# Substitutions in a minibinder against dual specificity protein phosphatase 15

The target is dual specificity protein phosphatase 15.

Target sequence: MGNGMTKVLPGLYLGNFIDAKDTDQLGRNKITHIISIHESPQPLLQDITYLRISVADAPEVPIKKHFKECINFIHCCRLNGGNCLVHCFAGISRSTTIVTAYVMTVTGLSWRDVLEAIKATRPIANPNPGFRQQLEEFGWGSSRKLRRQPEGRFGRSPLPAAGAARALL

Starting binder sequence: MKINEKILERAKKYAKSGEPAIKYLIMLLILKRAGVISEDEIDEEDLERLKEKAKEPEGRELIQEVIEAKRKERQ

Here is the predicted structure of the unmutated complex.
């Protein structure tokens, strides 16, 4: 797992800061969108759409305040046919937390089930204990509200309600 | 997809064993049922790699059934 970004699901990748700069991987995986989670700014690559989040990897930091924004970014990426990389410095805690929140929202699974599923492909994925608590709280209410919005779906299917990402933004 | 629903039910029953590969399979099947991903976005190569990570025969069998169902739909 130290040799590249991890495909968590079709169109969604998890990685570290090296993966985010590796133009060969970005090109190979057709990455069009990056959520960059850093304590300090990073240079932007051309032709990539960025969401930059300033969050330290500390239990008391309220990463949950960024969940809705990040989930909408990932969803809009997927509606436009893009592929999204979510990364932090090490690709262990912060980026995993964001991806877990997204998957909880679109599946209804608990954070524990989602994290265990992610570990099948990225064994080092390990949100810090405070982030785990924030994911737990998110699962109690907020993820269900996002899931149930009027256009209701995060899919690419031609089913009714295909406008869910626009409604979330 | 009647086959996928039966596999999902069996996977949920088996998932109490705690095997990560089966939790991942369940995640994929739920995403597909919800329309978040489509069947053709689930790569056969990814499923083969997932099967290699499964530690127990029951888990490997479940993943293999998904691979076989996917192959039949392509024929």
């Amino acid at each position: 797992m130290g040799n590249g970004m991890t495909k968590v699901l079709p169109g969604l990748y998890l990685g570290n800061f090296i993966d985010a700069k590796d133009t060969d991987q970005l090109g190979r995986n057709k990455i069009t969108h990056i959520i960059s989670i850093h304590e300090s700014p990073q240079p932007l690559l051309q032709d990539i759409t960025y969401l930059r989040i300033s969050v330290a990897d500390a239990p008391e930091v309220p990463i949950k305040k960024h969940f809705k924004e990040c989930i909408n970014f990932i969803h809009c990426c997927r509606l436009n046919g893009g592929n999204c990389l979510v990364h932090c410095f090490a690709g262990i805690s912060r980026s995993t937390t964001i991806v877990t929140a997204y998957v909880m929202t679109v599946t209804g699974l608990s954070w524990r089930d989602v994290l265990e599923a992610i570990k099948a492909t990225r064994p080092i994925a390990n949100p810090n204990p405070g982030f785990r608590q924030q994911l737990e709280e998110f699962g109690w209410g907020s993820s269900r509200k996002l899931r149930r919005q009027p256009e209701g779906r995060f899919g690419r299917s031609p089913l009714p309600a295909a406008g869910a990402a626009r409604a979330l933004l | 997809m009647k086959i996928n629903e039966k596999i999902l039910e069996r996977a949920k029953k088996y998932a109490k064993s705690g095997e990560p590969a089966i939790k991942y399979l369940i995640m994929l099947l739920i995403l597909k049922r919800a329309g978040v991903i489509s069947e053709d976005e689930i790569d056969e190569e990814d499923l083969e790699r997932l099967k290699e990570k499964a530690k127990e025969p029951e888990g490997r069998e479940l993943i293999q059934e998904v691979i076989e169902a996917k192959r039949k739909e392509r024929q």

Every structure and binding outcome described here is computed rather than measured.

## Round 1: Lys23Arg

The binder bearing Lys23Arg is predicted to engage the target about as tightly as the starting design does. Lys23, in the binder's second helix, forms a salt bridge with target Asp113 and lies against Glu116 and Ala117. Arginine preserves these contacts and adds a bridge to Glu116, without evident benefit. Either long, positive side chain seems to suit this acidic patch. The starting sequence remains the working design.

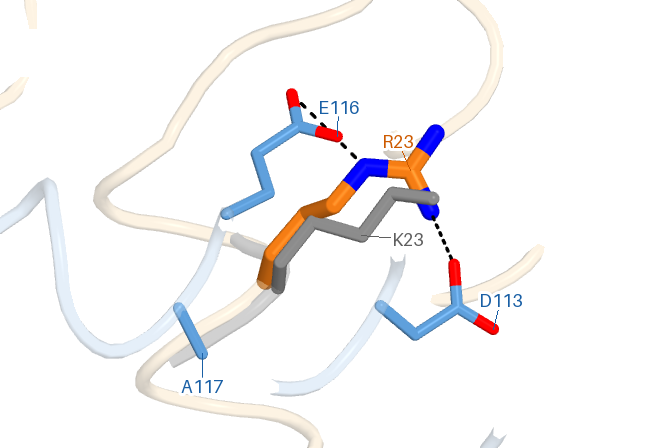
Lys23Arg, with the old side chain in gray, the new one in orange, and target Asp113, Glu116 and Ala117 in blue. Here and below, any dashes link polar atoms that lie close in one sampled model; the text goes by what most predictions agree on, which may be fewer bonds.

## Round 2: Glu41Ile

The Glu41Ile variant, set against the working design, is predicted to be a weaker binder. Glu41, in a binder loop, rests against target Pro10 and pairs with target Arg156. Isoleucine keeps the proline contact but cannot form a salt bridge, and the backbone of binder Val36 also loses its hydrogen bond to target Arg78. These polar losses probably outweigh some new packing elsewhere. Glu41 stays.

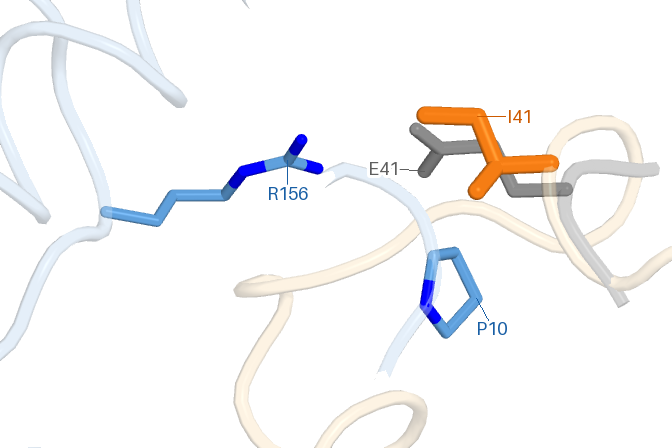
Glu41Ile beside target Pro10 and Arg156.

## Round 3: Pro20Tyr/Leu31Trp/Val36Gln

So, Pro20Tyr/Leu31Trp/Val36Gln versus the working design: the variant is predicted to bind far more weakly. Before the change, binder Pro20 meets target Ala120, Leu31 meets target Leu9 and Thr107, and Val36 contacts target Arg78 and Phe154. The variant cannot be placed reliably, so its contacts are unknown. Larger side chains may crowd the interface, but no single substitution can be blamed, and none is kept.

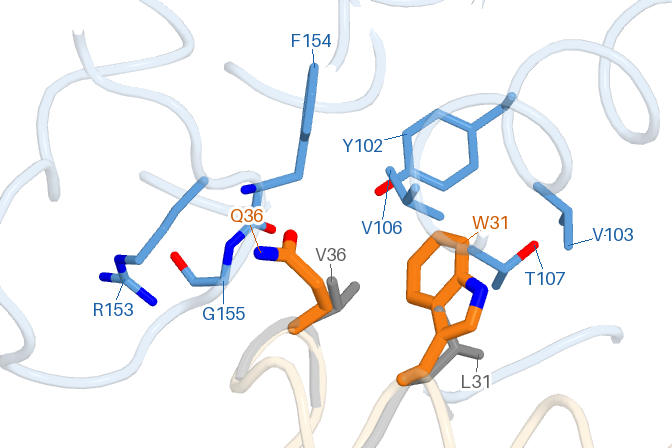
Val36Gln and Leu31Trp, overlaid on the earlier design's pose, near target residues including Val103, Val106, Thr107 and Phe154.

## Round 4: Gly18Lys/Ala21Met/Ile37Leu

The binder bearing Gly18Lys/Ala21Met/Ile37Leu is expected to engage the target far less tightly than the working design does. Binder Gly18 only grazes target Glu116, and lysine finds no lasting partner. Met21 makes fuller contact with target Ala120 than alanine does, while Leu37 rests on target Pro10 just as isoleucine does. The contacts do not explain so large a setback. All three substitutions are dropped.

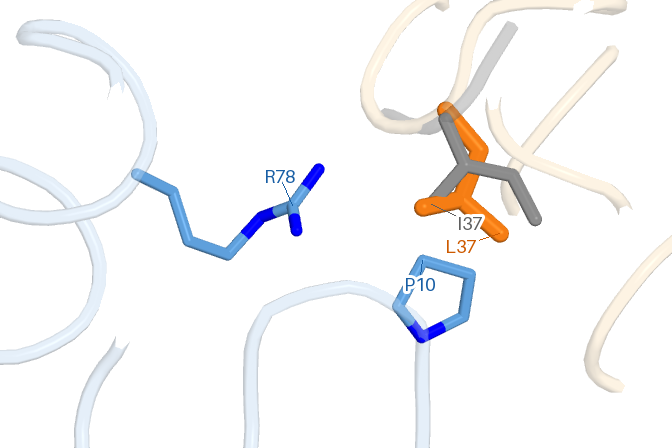
Ile37Leu with target Pro10 and Arg78.

## Round 5: Lys23Tyr/Ile37Trp/Asp46Tyr

Set against the working design, the Lys23Tyr/Ile37Trp/Asp46Tyr variant is modelled as a much weaker binder. Binder Lys23 and Asp46 form salt bridges with target Asp113 and Lys7, respectively, and Ile37 touches target Pro10. With aromatics at these positions, no dependable binding arrangement emerges. Lost charge pairing and added bulk are both plausible causes, and the working design is unchanged.

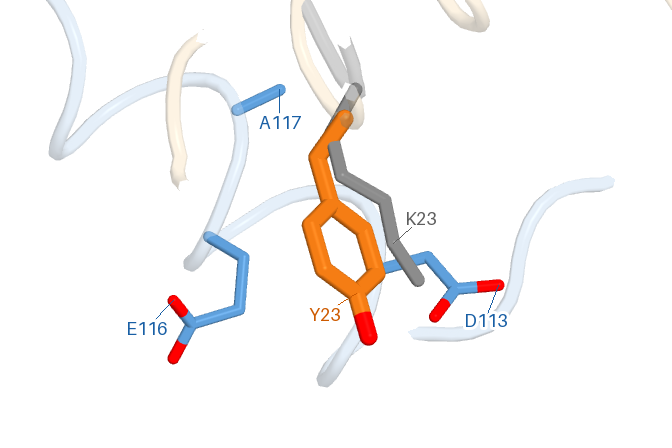
Lys23Tyr near target Asp113, Glu116 and Ala117.

## Round 6: Tyr24Trp/Glu41Asp/Leu50Tyr

Tyr24Trp/Glu41Asp/Leu50Tyr versus the working design: the variant's computed binding is far weaker. Binder Tyr24 hydrogen-bonds to the backbone of target Val8 and nestles among Val8, Ala117, Ala120 and Thr121. Tryptophan, larger and lacking the hydroxyl, retains only Ala117. The shorter Asp41 keeps target Pro10 but loses the bridge to Arg156.

Tyr50, in the binder's third helix, gains packing and a hydrogen bond with target Thr121, yet the binder shifts position. The gain apparently cannot offset the losses, and the set is discarded.

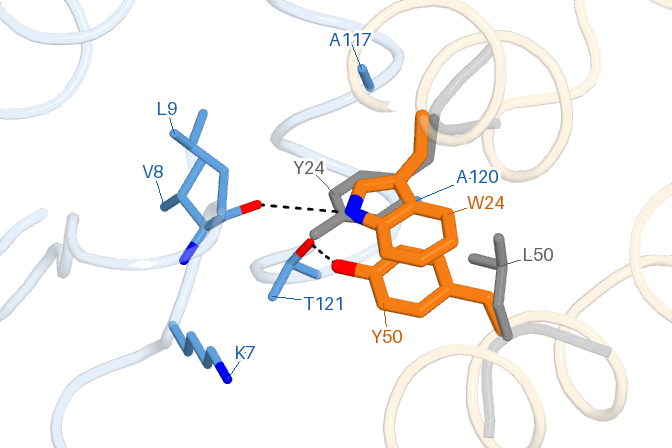
Tyr24Trp and Leu50Tyr among target Lys7, Val8, Leu9, Ala117, Ala120 and Thr121.

## Round 7: Lys23Val

The binder bearing Lys23Val is predicted to engage the target far less tightly than the working design does. Valine still touches target Asp113, Glu116 and Ala117, but the salt bridge to Asp113 disappears and the binder moves on the target. Since arginine is tolerated here, the likely requirement is a positive charge with enough reach to meet Asp113. Lys23 is retained.

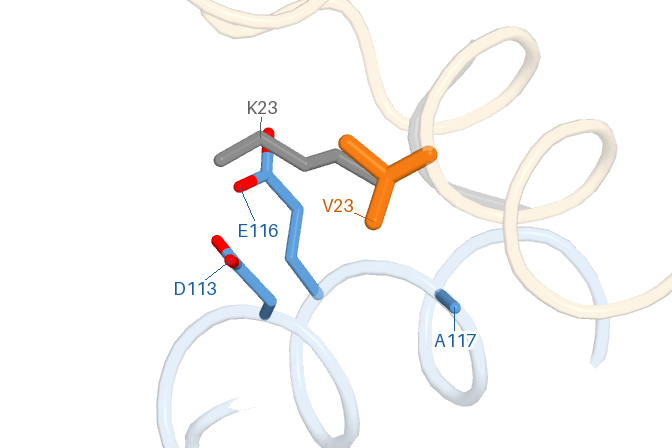
Lys23Val facing target Asp113, Glu116 and Ala117.

## Round 8: Pro20Arg

The Pro20Arg variant, set against the working design, is predicted to be a stronger binder. Pro20, in the binder's second helix, contacts only target Ala120. Arginine keeps that contact, extends along target Glu116 and Lys119, and forms a salt bridge with Glu116. It also approaches the positive charge of Lys119, but the new bridge and wider packing seem to outweigh any repulsion. Pro20Arg joins the working design.

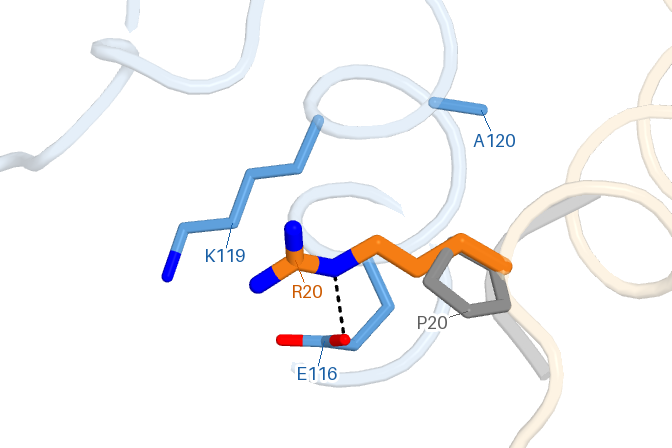
Pro20Arg alongside target Glu116, Lys119 and Ala120.

## Round 9: Tyr24Trp/Leu31Gln/Glu41Tyr

So, Tyr24Trp/Leu31Gln/Glu41Tyr versus the updated working design: the variant is expected to bind much more weakly. It gives up the tyrosine that bonds to target Val8, puts a polar amide where leucine meets target Leu9 and Thr107, and removes the charge that pairs with target Arg156. Any of these could matter, but the modelled complex is too uncertain to show new contacts. None is carried forward.

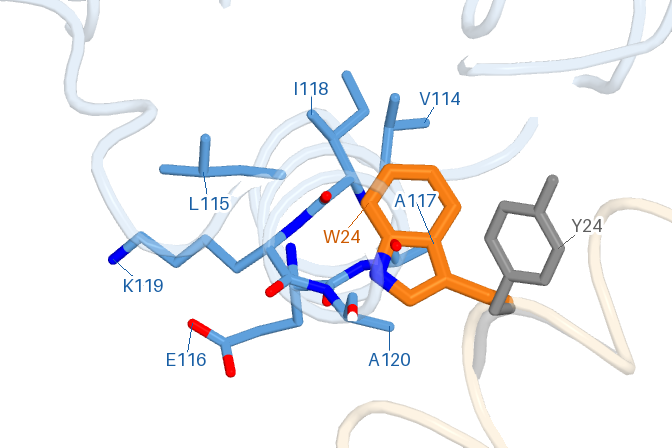
Tyr24Trp, superimposed on the earlier design's pose, beside the target stretch from Val114 to Ala120.

## Round 10: Lys12Ile

The binder bearing Lys12Ile is computed to engage the target about as tightly as the working design does. Position 12 lies in the binder's first helix, where neither side chain makes a consistent target contact. That probably explains why trading a charge for a hydrophobic group matters so little. Lys12 stays.

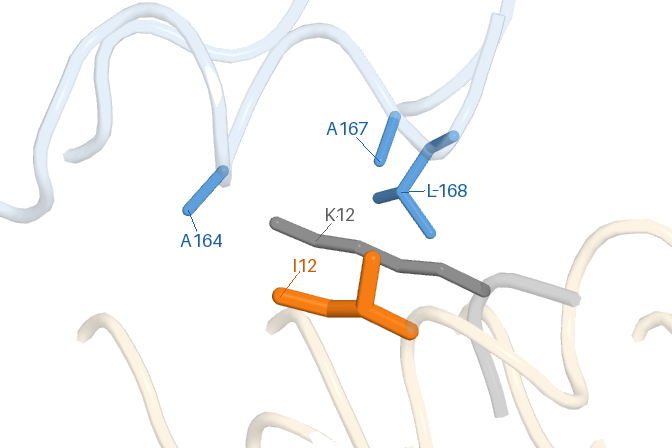
Lys12Ile with target Ala164, Ala167 and Leu168.

## Round 11: Gly35Asp/Glu41Asp/Leu50Tyr

Set against the working design, the Gly35Asp/Glu41Asp/Leu50Tyr variant is predicted to be a far weaker binder. Asp35 lies against target Arg156, which the loop glycine only brushes, while Asp41 loses the salt bridge to that arginine. Tyr50 reaches target Thr121.

Binder Tyr24, though unchanged, loses both its hydrogen bond and its packing with target Val8. Both variants containing Glu41Asp/Leu50Tyr thus lose that bond, perhaps because Tyr50 intrudes on the same patch, although neither substitution is tested alone. The set is dropped.

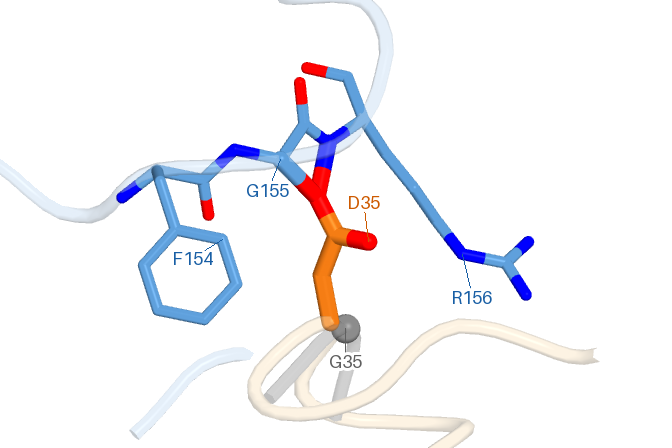
Gly35Asp next to target Phe154, Gly155 and Arg156.

## Round 12: Arg74Lys

Arg74Lys versus the working design: the two are predicted to bind about the same. In the binder's fourth helix, neither residue maintains contact with the target, and the exchange preserves the charge, so the interface presumably feels little of it. Arg74 remains.

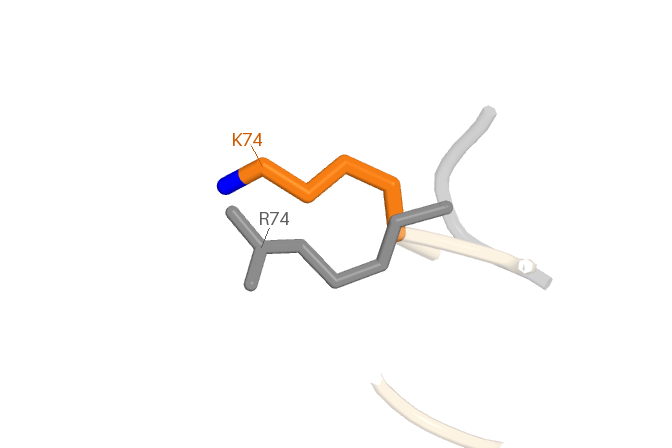
Arg74Lys, with the old binder laid onto the new pose and no target residue near enough to draw.

## Round 13: Arg20Asp

The binder bearing Arg20Asp is expected to engage the target less tightly than the working design does. Aspartate still touches target Glu116, Lys119 and Ala120, but the salt bridge to Glu116 gives way to neighbouring negative charges. Binder Lys23 picks up a bridge to Glu116, apparently without making up the loss. With the same packing partners on both sides of the comparison, charge is the likely difference. Arg20 is kept.

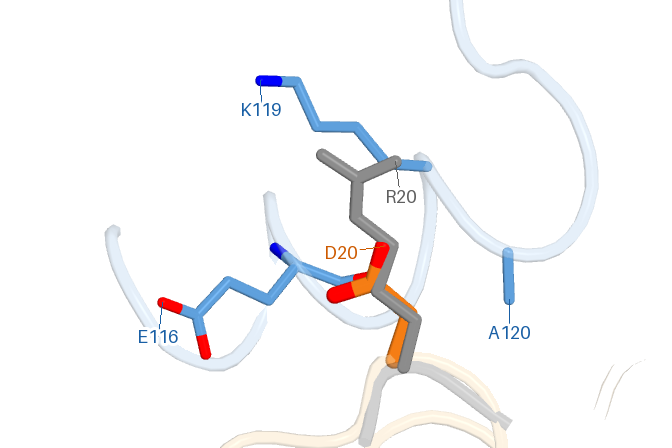
Arg20Asp beside target Glu116, Lys119 and Ala120.

## Round 14: Ile26Val/Ala34Asp/Ile37Val

The Ile26Val/Ala34Asp/Ile37Val variant, set against the working design, is modelled as a stronger binder. Ala34, at the end of the binder's second helix, only skims target Val106 and Gly155, whereas aspartate forms a salt bridge with target Arg147. Val37 preserves the contact with target Pro10 using a smaller side chain, and position 26 has no stable target contact before or after. The new bridge is the most visible explanation, but its contribution is not isolated. All three substitutions enter the working design.

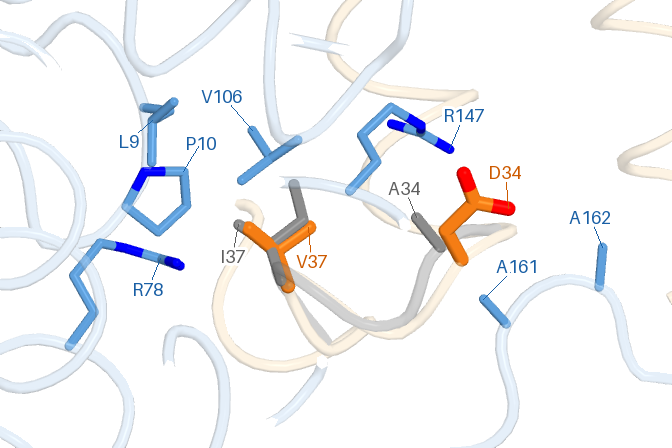
Ala34Asp and Ile37Val with target residues including Leu9, Pro10, Arg78, Val106 and Arg147.

## Round 15: Asn4Asp/Lys12Ile/Ser38Thr

So, Asn4Asp/Lys12Ile/Ser38Thr versus the new working design: predicted binding is about the same. None of the original residues holds a target contact, and neither does Asp4. Ile12 now meets target Leu168, and Thr38 meets target Arg156. This extra packing toward the target's C-terminus seems to add little, and the substitutions are left out.

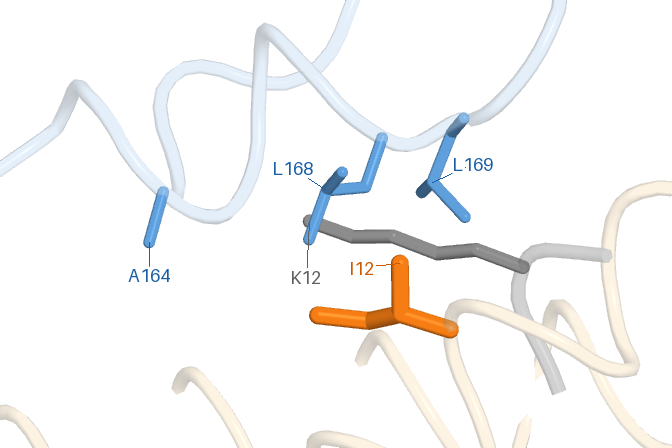
Lys12Ile near target Ala164, Leu168 and Leu169.

## Round 16: Ile42Val

The binder bearing Ile42Val is predicted to engage the target about as tightly as the working design does. This binder loop position has no persistent target contact with either residue, so removing a methyl group probably leaves the interface undisturbed. Ile42 stays.

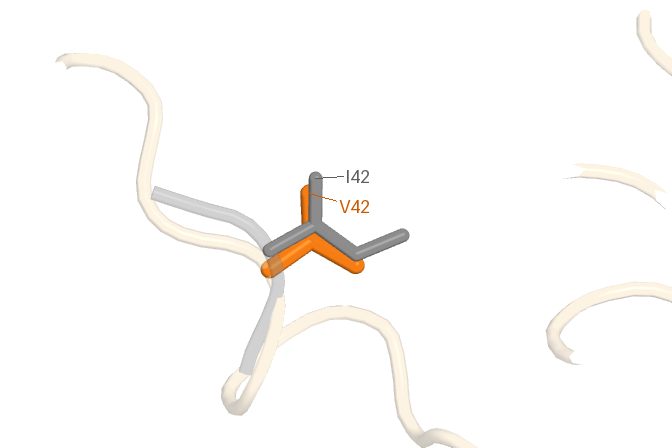
Ile42Val, with no target residue close enough to appear.

## Round 17: Ser38Thr

The Ser38Thr variant, set against the working design, is computed to be a roughly equivalent binder. Neither serine nor threonine settles against the target from this loop. The contact with target Arg156 seen in round 15 does not recur, which suggests that it is incidental. Ser38 is retained.

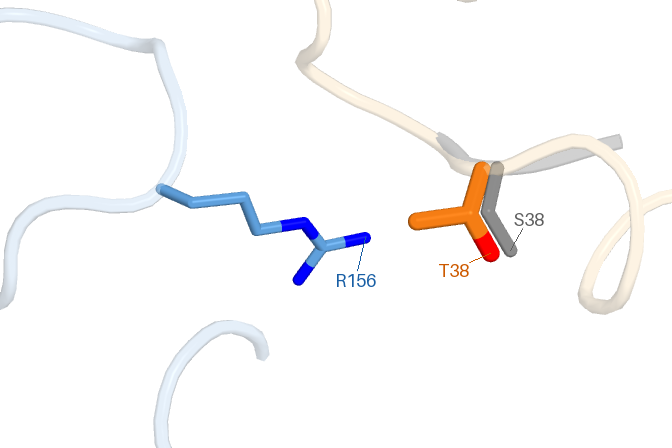
Ser38Thr with target Arg156.

## Round 18: Glu39Ala

Glu39Ala versus the working design: the two are expected to bind about equally. Neither residue has a regular partner on the target. Removing this charge seems harmless, in contrast to replacing Glu41 in the same binder loop, where a salt bridge is lost in round 2. Glu39 stays.

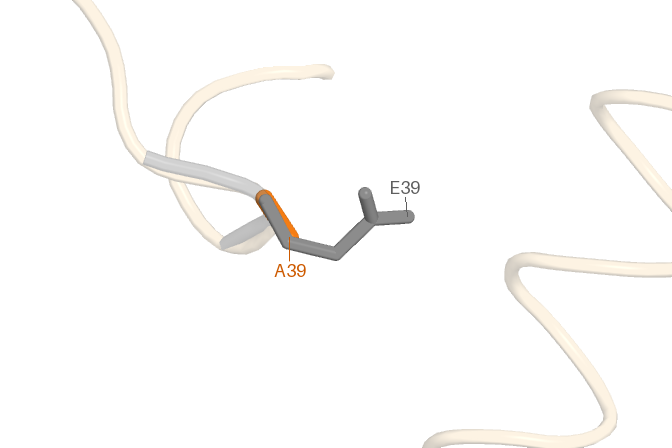
Glu39Ala, with no target residue within drawing range.

## The final design and what the target favors

The best design overall carries Pro20Arg/Ile26Val/Ala34Asp/Ile37Val and is predicted to bind more tightly than the starting binder, with a confidently modelled interface.

Final binder sequence: MKINEKILERAKKYAKSGERAIKYLVMLLILKRDGVVSEDEIDEEDLERLKEKAKEPEGRELIQEVIEAKRKERQ

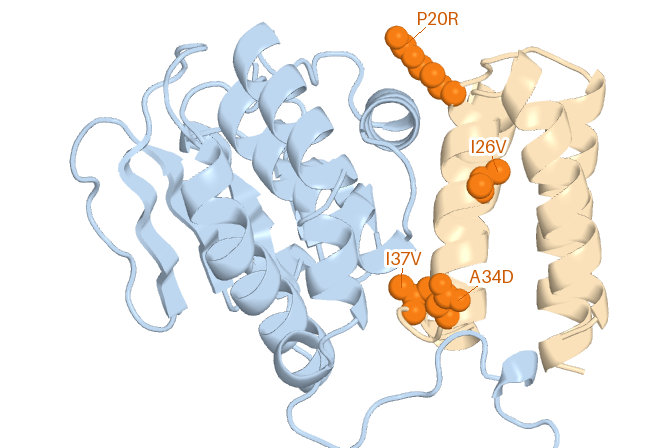
The whole final complex, with the target in pale blue, the binder in pale orange, and side chains that differ from the start as orange spheres.

The predictions favor an interface carried mainly by the binder's second helix. Long, positive side chains suit positions 20 and 23: arginine at 20 for target Glu116, and lysine or arginine at 23 for target Asp113. Tyrosine at 24 supplies the hydrogen bond to the target's Val8 backbone. Hydrophobic Met27, Ile30 and Leu31 cover a target patch that includes Leu9, Val103, Val106, Thr107 and Leu109. Aspartate at 34 pairs with target Arg147, though its benefit is seen only in combination.

Beyond that helix, the backbone of binder Val36 bonds to target Arg78, Val37 and Glu41 rest on target Pro10, and Asp43 and Asp46 pair with target Lys7. Glutamate fares best among the residues tried at 41, although its bridge to target Arg156 is absent from the final model.

The predictions disfavor a negative charge at binder position 20, a short uncharged residue at 23, and isoleucine at 41. They also disfavor every tested combination that brings new bulky aromatics to the interface, while changes confined to positions without a target contact make little difference.